Interviewer: A leucine wedged between a glycine and a proline marks a loop in the binding site of our target, a DUF6299 family protein from Streptomyces.

The target sequence: MSAAPTGTVSTDGTVTVFGAYRCSPSSGPGPVFVASSVRVGEVRHGIGGTPATCDGVEHTWVNQDKLVLGAPVAPGPAEVEATLVHLDTGSGLPMPSIIATNRHEIELRPAKG

The starting 76-residue minibinder: MKIKTLEDVKIFAQLLQLKYPNATLIILAYEKGGKKYVAVYVFLKNEKTGEDRFIEMFRFEFEDGKIVKIERKILN

Modelled complex:
């Protein structure tokens, strides 16, 4: 899986990151998600997860979230961590399993308003 | 803070990230048994190996857009 070398940040603090992934059908029950985070300076910001399609075919992922705490995230260098997570929903509290993780240095650019 | 809505869960996750600055937090929404959930999972990264260790989770159960139950599990 991968992240694009760029992402965007809007003036209201909305961060968008994206990339590509491929995964095979899992052997267990439950969905797979693409989760991501962006680290700017010393602070990592989680960006929520979206469902993944695991059929052996390459797909794109786009994760977007408004970062509401702390100083606004400025355009500039950042690190994206993208993670494929299988959530075993068979019984009890669903347990996460990390399928793949990748980290990329990216540049956050201003989003066009 | 009181955690009543999805936006509160997002704020809670941001505060949790500040508590664990090197952790990977994963936030997932799913349905099970006709109920809607949002789960927050905390993984600590081993700085030498890069391996993630699952240490803590929270599950928020939603009814009509409001949280009606919060479950927490701490892994040793």
């Amino acid at each position: 899986m991968s992240a694009a070398p760029t992402g965007t940040v809007s003036t209201d603090g909305t961060v968008t990151v994206f990339g590509a992934y491929r995964c095979s059908p899992s052997s267990g029950p439950g969905p797979v998600f693409v989760a991501s985070s962006v680290r700017v300076g010393e602070v990592r910001h989680g960006i929520g997860g979206t469902p993944a399609t695991c059929d052996g075919v390459e797909h794109t992922w786009v994760n977007q979230d408004k970062l509401v705490l702390g100083a606004p995230v400025a355009p500039g260098p950042a690190e994206v961590e993208a993670t494929l997570v299988h959530l075993d929903t068979g019984s009890g509290l669903p347990m996460p399993s990390i399928i793949a993780t990748n980290r990329h240095e990216i540049e956050l650019r201003p989003a066009k308003g | 803070m009181k955690i009543k809505t999805l936006e509160d869960v997002k704020i809670f996750a941001q505060l949790l990230q500040l508590k664990y600055p090197n952790a990977t937090l994963i936030i997932l929404a799913y349905e099970k048994g006709g109920k809607k959930y949002v789960a927050v999972y905390v993984f600590l990264k081993n700085e030498k190996t890069g391996e993630d260790r699952f240490i803590e989770m929270f599950r928020f159960e939603f009814e009509d857009g409001k949280i009606v139950k919060i479950e927490r599990k701490i892994l040793n």

Designer: All structures and binding outcomes here are computed, not measured. Each mutant is built on and compared with the incumbent, the best design so far, and only an improvement carries forward.

Interviewer: Binder I27 pairs its backbone with target G49, while binder Y41 touches target L87 and P96 and hydrogen-bonds to P94's backbone. Does I27R with Y41F enhance binding?

Designer: Yes, predicted binding improves greatly, making this the incumbent. R27 keeps the strand pairing and adds a salt bridge to target D65. F41 trades the hydrogen bond for packing against target P94. Opposite charges and a nonpolar ring on a nonpolar patch may both help, but neither mutation is tested alone.

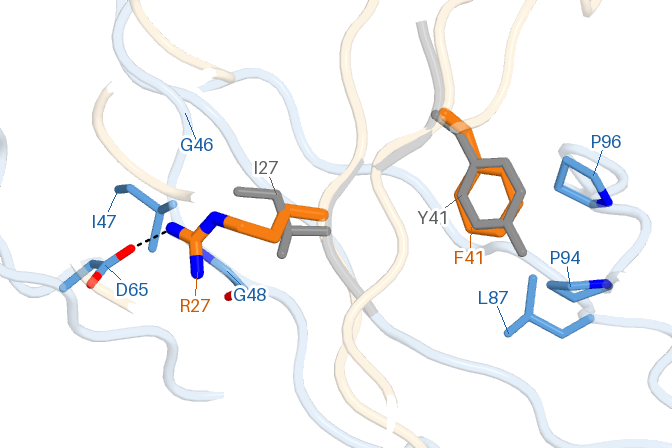
Y41F and I27R near target D65, L87, P94 and P96, with old side chains gray, new ones orange and target residues blue. Dashes in these pictures mark polar contacts in a single prediction; the text goes by what most predictions agree on, which may be fewer bonds.

Interviewer: On the binder's helix, K10 meets target D65 and V68, and L18 grazes target V43 and L69. Would K10G with L18I disrupt binding?

Designer: Yes, modelled binding weakens. Neither new residue holds a steady contact, and flexible glycine may also loosen the helix.

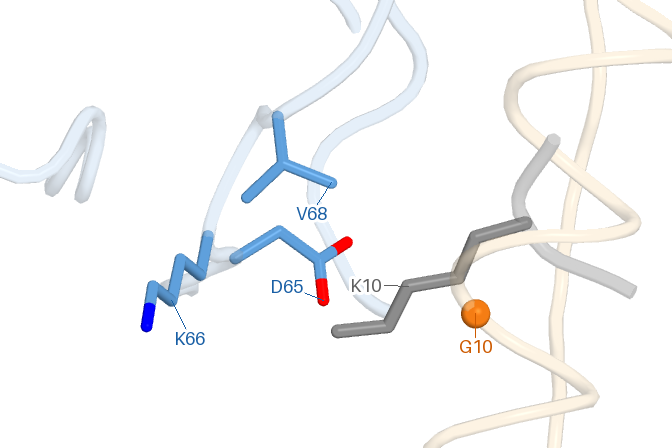
K10G beside target D65, K66 and V68.

Interviewer: D52, on the binder's third strand, rests against target I98. Should D52Y be avoided?

Designer: No, it boosts predicted binding and joins the incumbent. Y52 packs against target E81, I98 and T101, hydrogen-bonding to E81 and T101. Tyrosine probably helps by reaching farther and removing a negative charge near the glutamate.

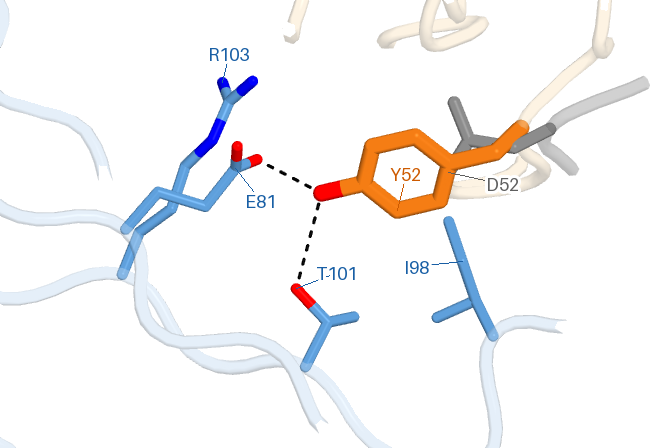
D52Y beside target E81, I98 and T101.

Interviewer: Binder Q14 hydrogen-bonds to the target backbone at K66, V68 and L69, and binder L28 touches target F33, G49 and L87. Does Q14F with L28I enhance binding?

Designer: No, it reduces computed binding. F14 lies against target V43, V68 and A71 without those hydrogen bonds, and I28 retains only target F33. Either loss could be responsible.

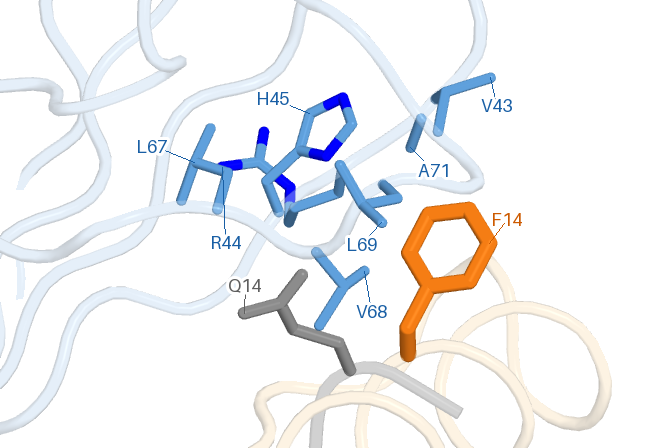
Q14F among target V43, V68, L69 and A71.

Interviewer: On the binder's sheet, Y30 covers target L87, T89 and P94, K32 meets target T89, and M57 touches target L93 and P94. Would Y30S, K32H and M57G together disrupt binding?

Designer: Yes, predicted binding falls sharply. None of the replacements keeps a steady contact, and the binder shifts position. Smaller side chains probably leave this target loop unsupported.

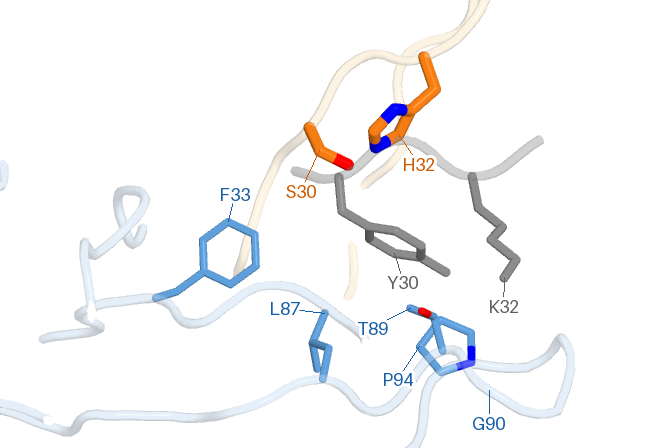
Y30S and K32H near target L87, T89 and P94.

Interviewer: A23, in a binder loop, just brushes target R44. Should A23E be avoided?

Designer: Yes, expected binding drops. Despite its opposite charge, E23 still only brushes that arginine. Binder M57 loses target P94, but the contacts offer no clear explanation.

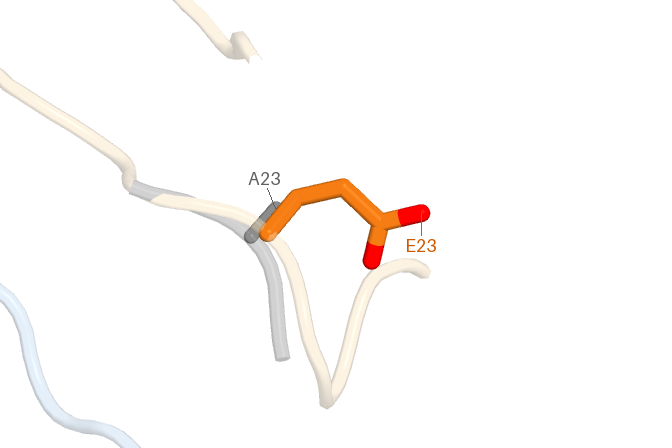
A23E in close-up.

Interviewer: Binder K45 lies against the similarly charged target R103, binder F54 covers target M95 and P96, and binder L75 has no steady contact. Do the strand mutations K45R, F54L and L75Y enhance binding?

Designer: Yes, modelled binding improves, and all three enter the incumbent. R45 stays beside target R103, L54 keeps only target P96, and Y75 grazes target M95. These contacts don't explain the gain.

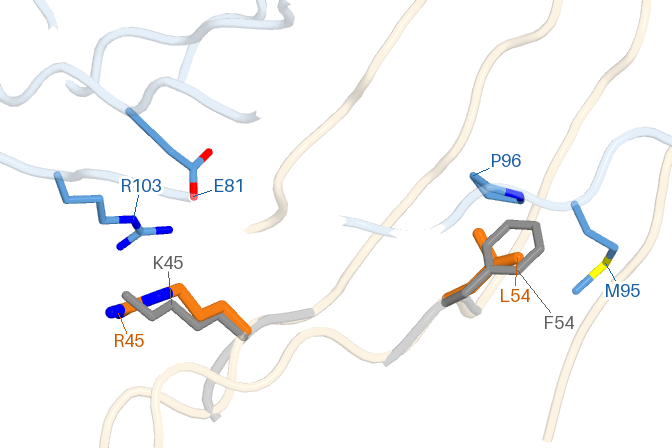
K45R and F54L near target M95, P96 and R103.

Interviewer: R59, on the binder's third strand, hydrogen-bonds to the target's G92 backbone and touches its L93 and P94. Would R59K disrupt binding?

Designer: No, predicted binding looks undisturbed, so the incumbent stays. K59 keeps target G92 and P94, suggesting that its contact with L93 is dispensable.

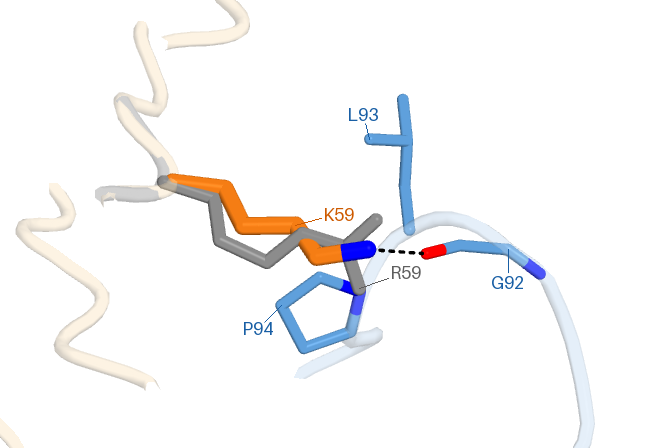
R59K beside target G92, L93 and P94.

Interviewer: Binder Q14 bonds to the target backbone, binder L18 grazes target V43 and L69, and binder E71 touches target L93. Should Q14L with L18F and E71I be avoided?

Designer: Yes, computed binding drops. F18 settles against target V43 and I71 keeps target L93, but L14 makes only glancing contacts. Like phenylalanine, leucine cannot replace glutamine's side-chain hydrogen bonds. That is a plausible cause, though neither mutant isolates it.

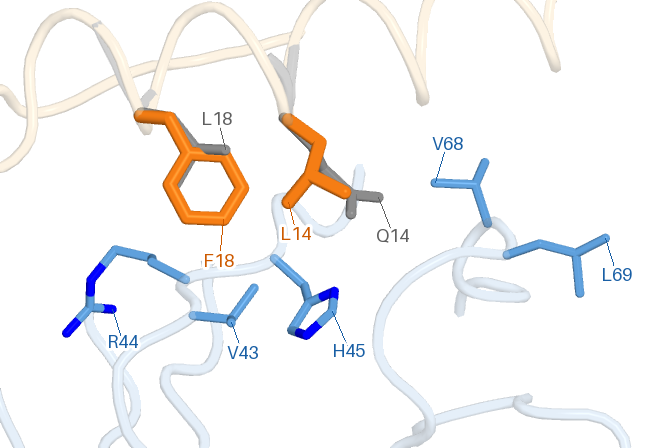
Q14L and L18F near target V43, V68 and L69, with the old binder laid onto the new pose.

Interviewer: K32, on the binder's first strand, hydrogen-bonds to the backbone of target T89 and G90. Does K32H alone enhance binding?

Designer: No, predicted binding is essentially unaltered. H32 still bonds to and rests against target T89, which may suffice. This points to Y30S, M57G or both as the source of the earlier steep loss.

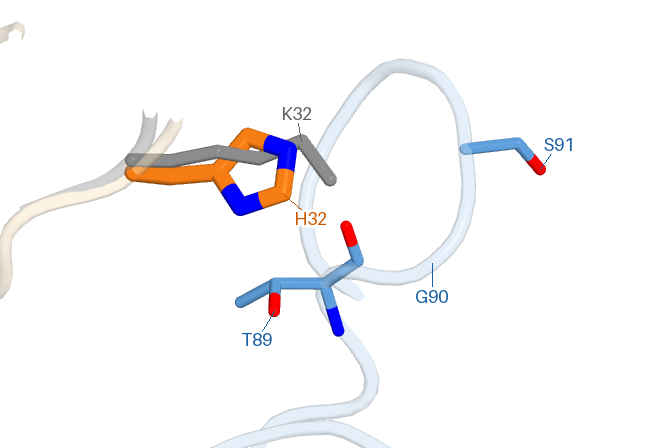
K32H beside target T89, G90 and S91.

Interviewer: E71, on the binder's fourth strand, leans on target L93. Would E71T disrupt binding?

Designer: No, modelled binding holds steady. T71 touches the same leucine, so the charge seems unimportant.

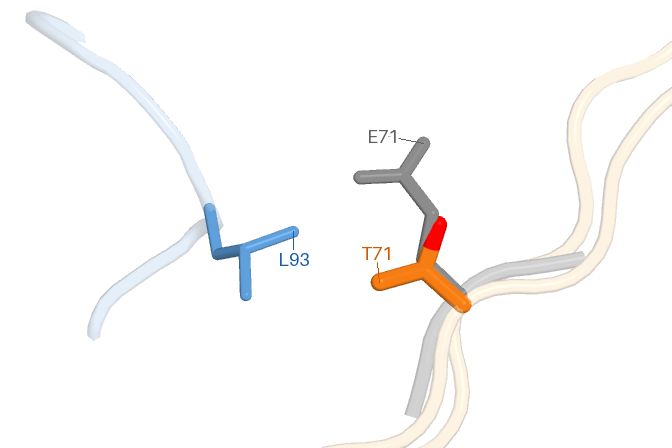
E71T beside target L93.

Interviewer: Binder Y52 engages target E81, I98 and T101. Should Y52S be avoided?

Designer: Yes, expected binding declines. S52 merely grazes target I98. Serine has a hydroxyl but, like aspartate, is probably too short to match tyrosine's packing and hydrogen bonds.

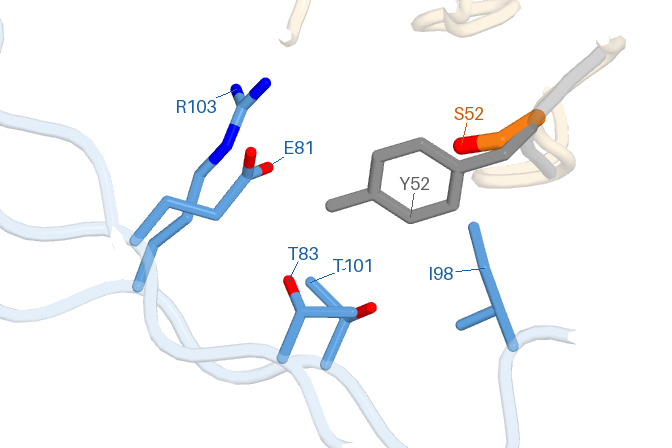
Y52S near target E81, I98 and T101.

Interviewer: Binder F41 covers target L87, P94 and P96, and binder R59 meets target G92, L93 and P94. Does F41V with R59V enhance binding?

Designer: No, predicted binding is about the same. V41 keeps target P96 and V59 keeps target L93 and P94, while binder M57 gains target P96. Enough nonpolar packing apparently survives.

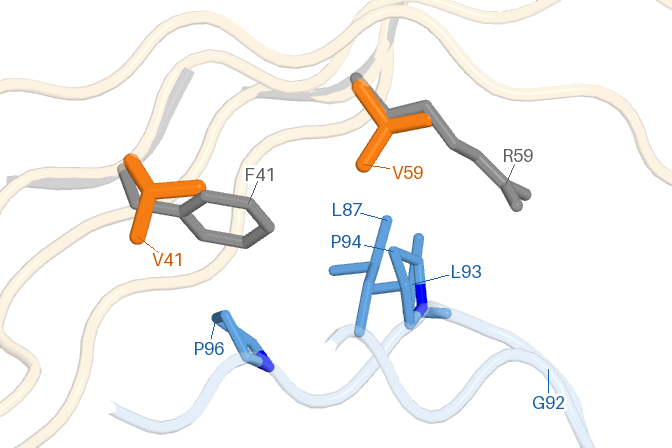
R59V and F41V near target L87, L93, P94 and P96.

Interviewer: On the binder's first strand, L25 skims target G46 and I26 touches target A35. Would L25H with I26M disrupt binding?

Designer: No, computed binding looks undisturbed. H25 makes only faint contacts, and M26 extends to target T83 and V85. Losses elsewhere, including binder Q17's hold on target R44, may offset that added packing.

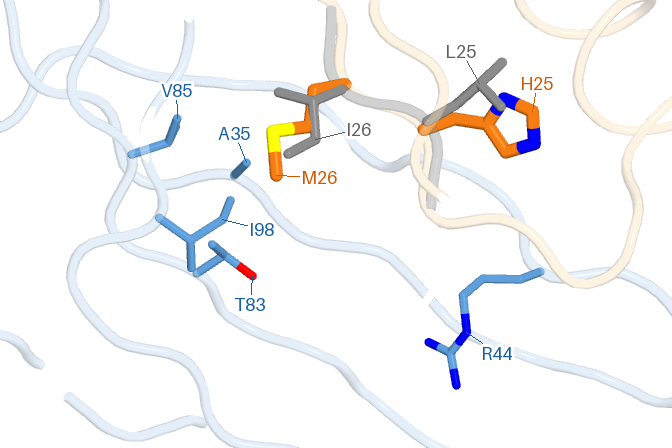
I26M and L25H near target A35, R44, T83 and V85.

Interviewer: Q17, on the binder's helix, hydrogen-bonds to the target backbone at R44 and G46 and lies against its R44 and H45. Should Q17W be avoided?

Designer: Yes, predicted binding drops steeply. W17 presses against target S37, R44, H45 and G46 without those bonds, and binder Q14 loses its bonds to target K66 and V68. The bulky ring probably disturbs how the helix sits.

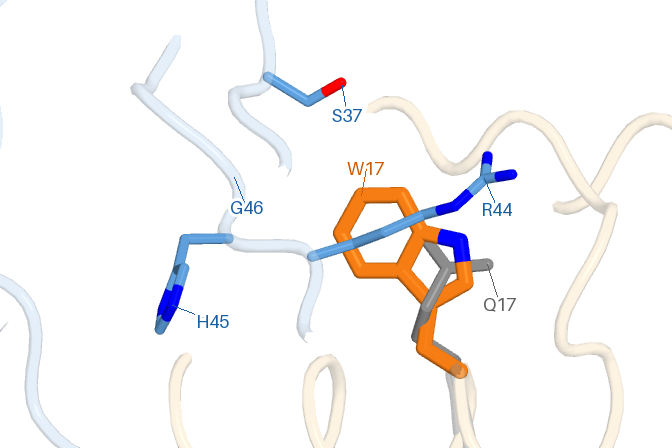
Q17W near target S37, R44, H45 and G46, with the old binder laid onto the new pose.

Interviewer: Binder R59 still meets target G92, L93 and P94. Does R59A enhance binding?

Designer: No, modelled binding hardly changes, although A59 only brushes target P94. With lysine and valine also tolerated, this side chain seems to contribute little.

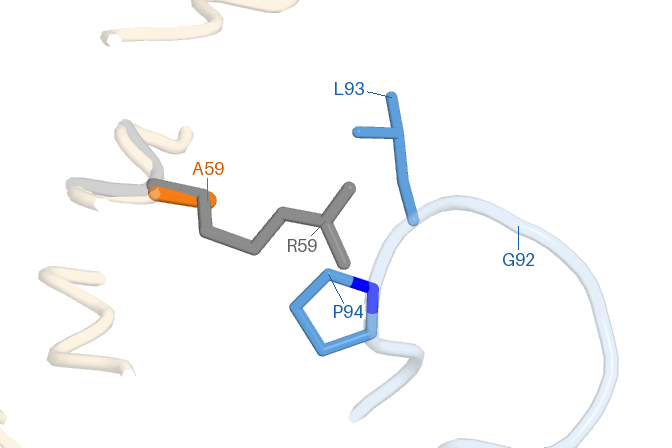
R59A beside target G92, L93 and P94.

Interviewer: Which design ranks highest overall?

Designer: The incumbent carrying I27R, Y41F, K45R, D52Y, F54L and L75Y. It is predicted to bind far better than the start, with a confidently modelled interface.

Its sequence: MKIKTLEDVKIFAQLLQLKYPNATLIRLAYEKGGKKYVAVFVFLRNEKTGEYRLIEMFRFEFEDGKIVKIERKIYN

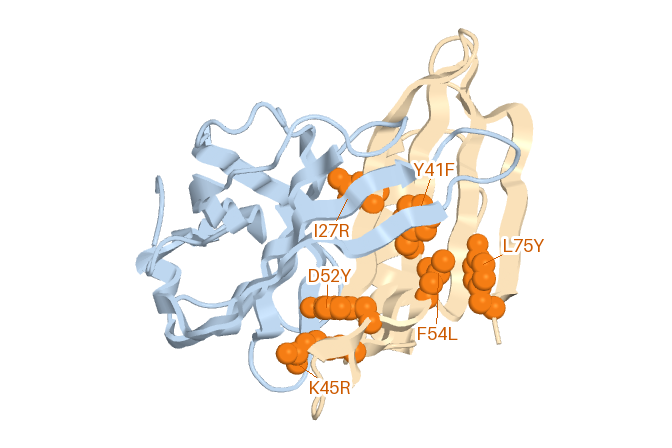
The final complex, with the target pale blue, the binder pale orange and side chains that differ from the start as orange spheres.

Interviewer: What does this target want from a binder?

Designer: The predictions favor glutamines at binder positions 14 and 17, where they hydrogen-bond to the target backbone, with the more direct evidence at 17. They favor tyrosine at binder position 52, long enough to span target E81, I98 and T101.

Over the target's nonpolar L87, L93, P94 and P96, they favor substantial side chains such as binder Y30 and M57. Binder R27, facing target D65, and F41 are favored as a pair, though valine at 41 appears tolerable. Likewise, binder R45, L54 and Y75 are supported only as a group. Binder positions 32, 59 and 71 look permissive.

The predictions argue against glutamate at binder position 23, K10G combined with L18I, hydrophobic replacements for the helix glutamines, a short side chain at 52, and shrinking 30 and 57 together.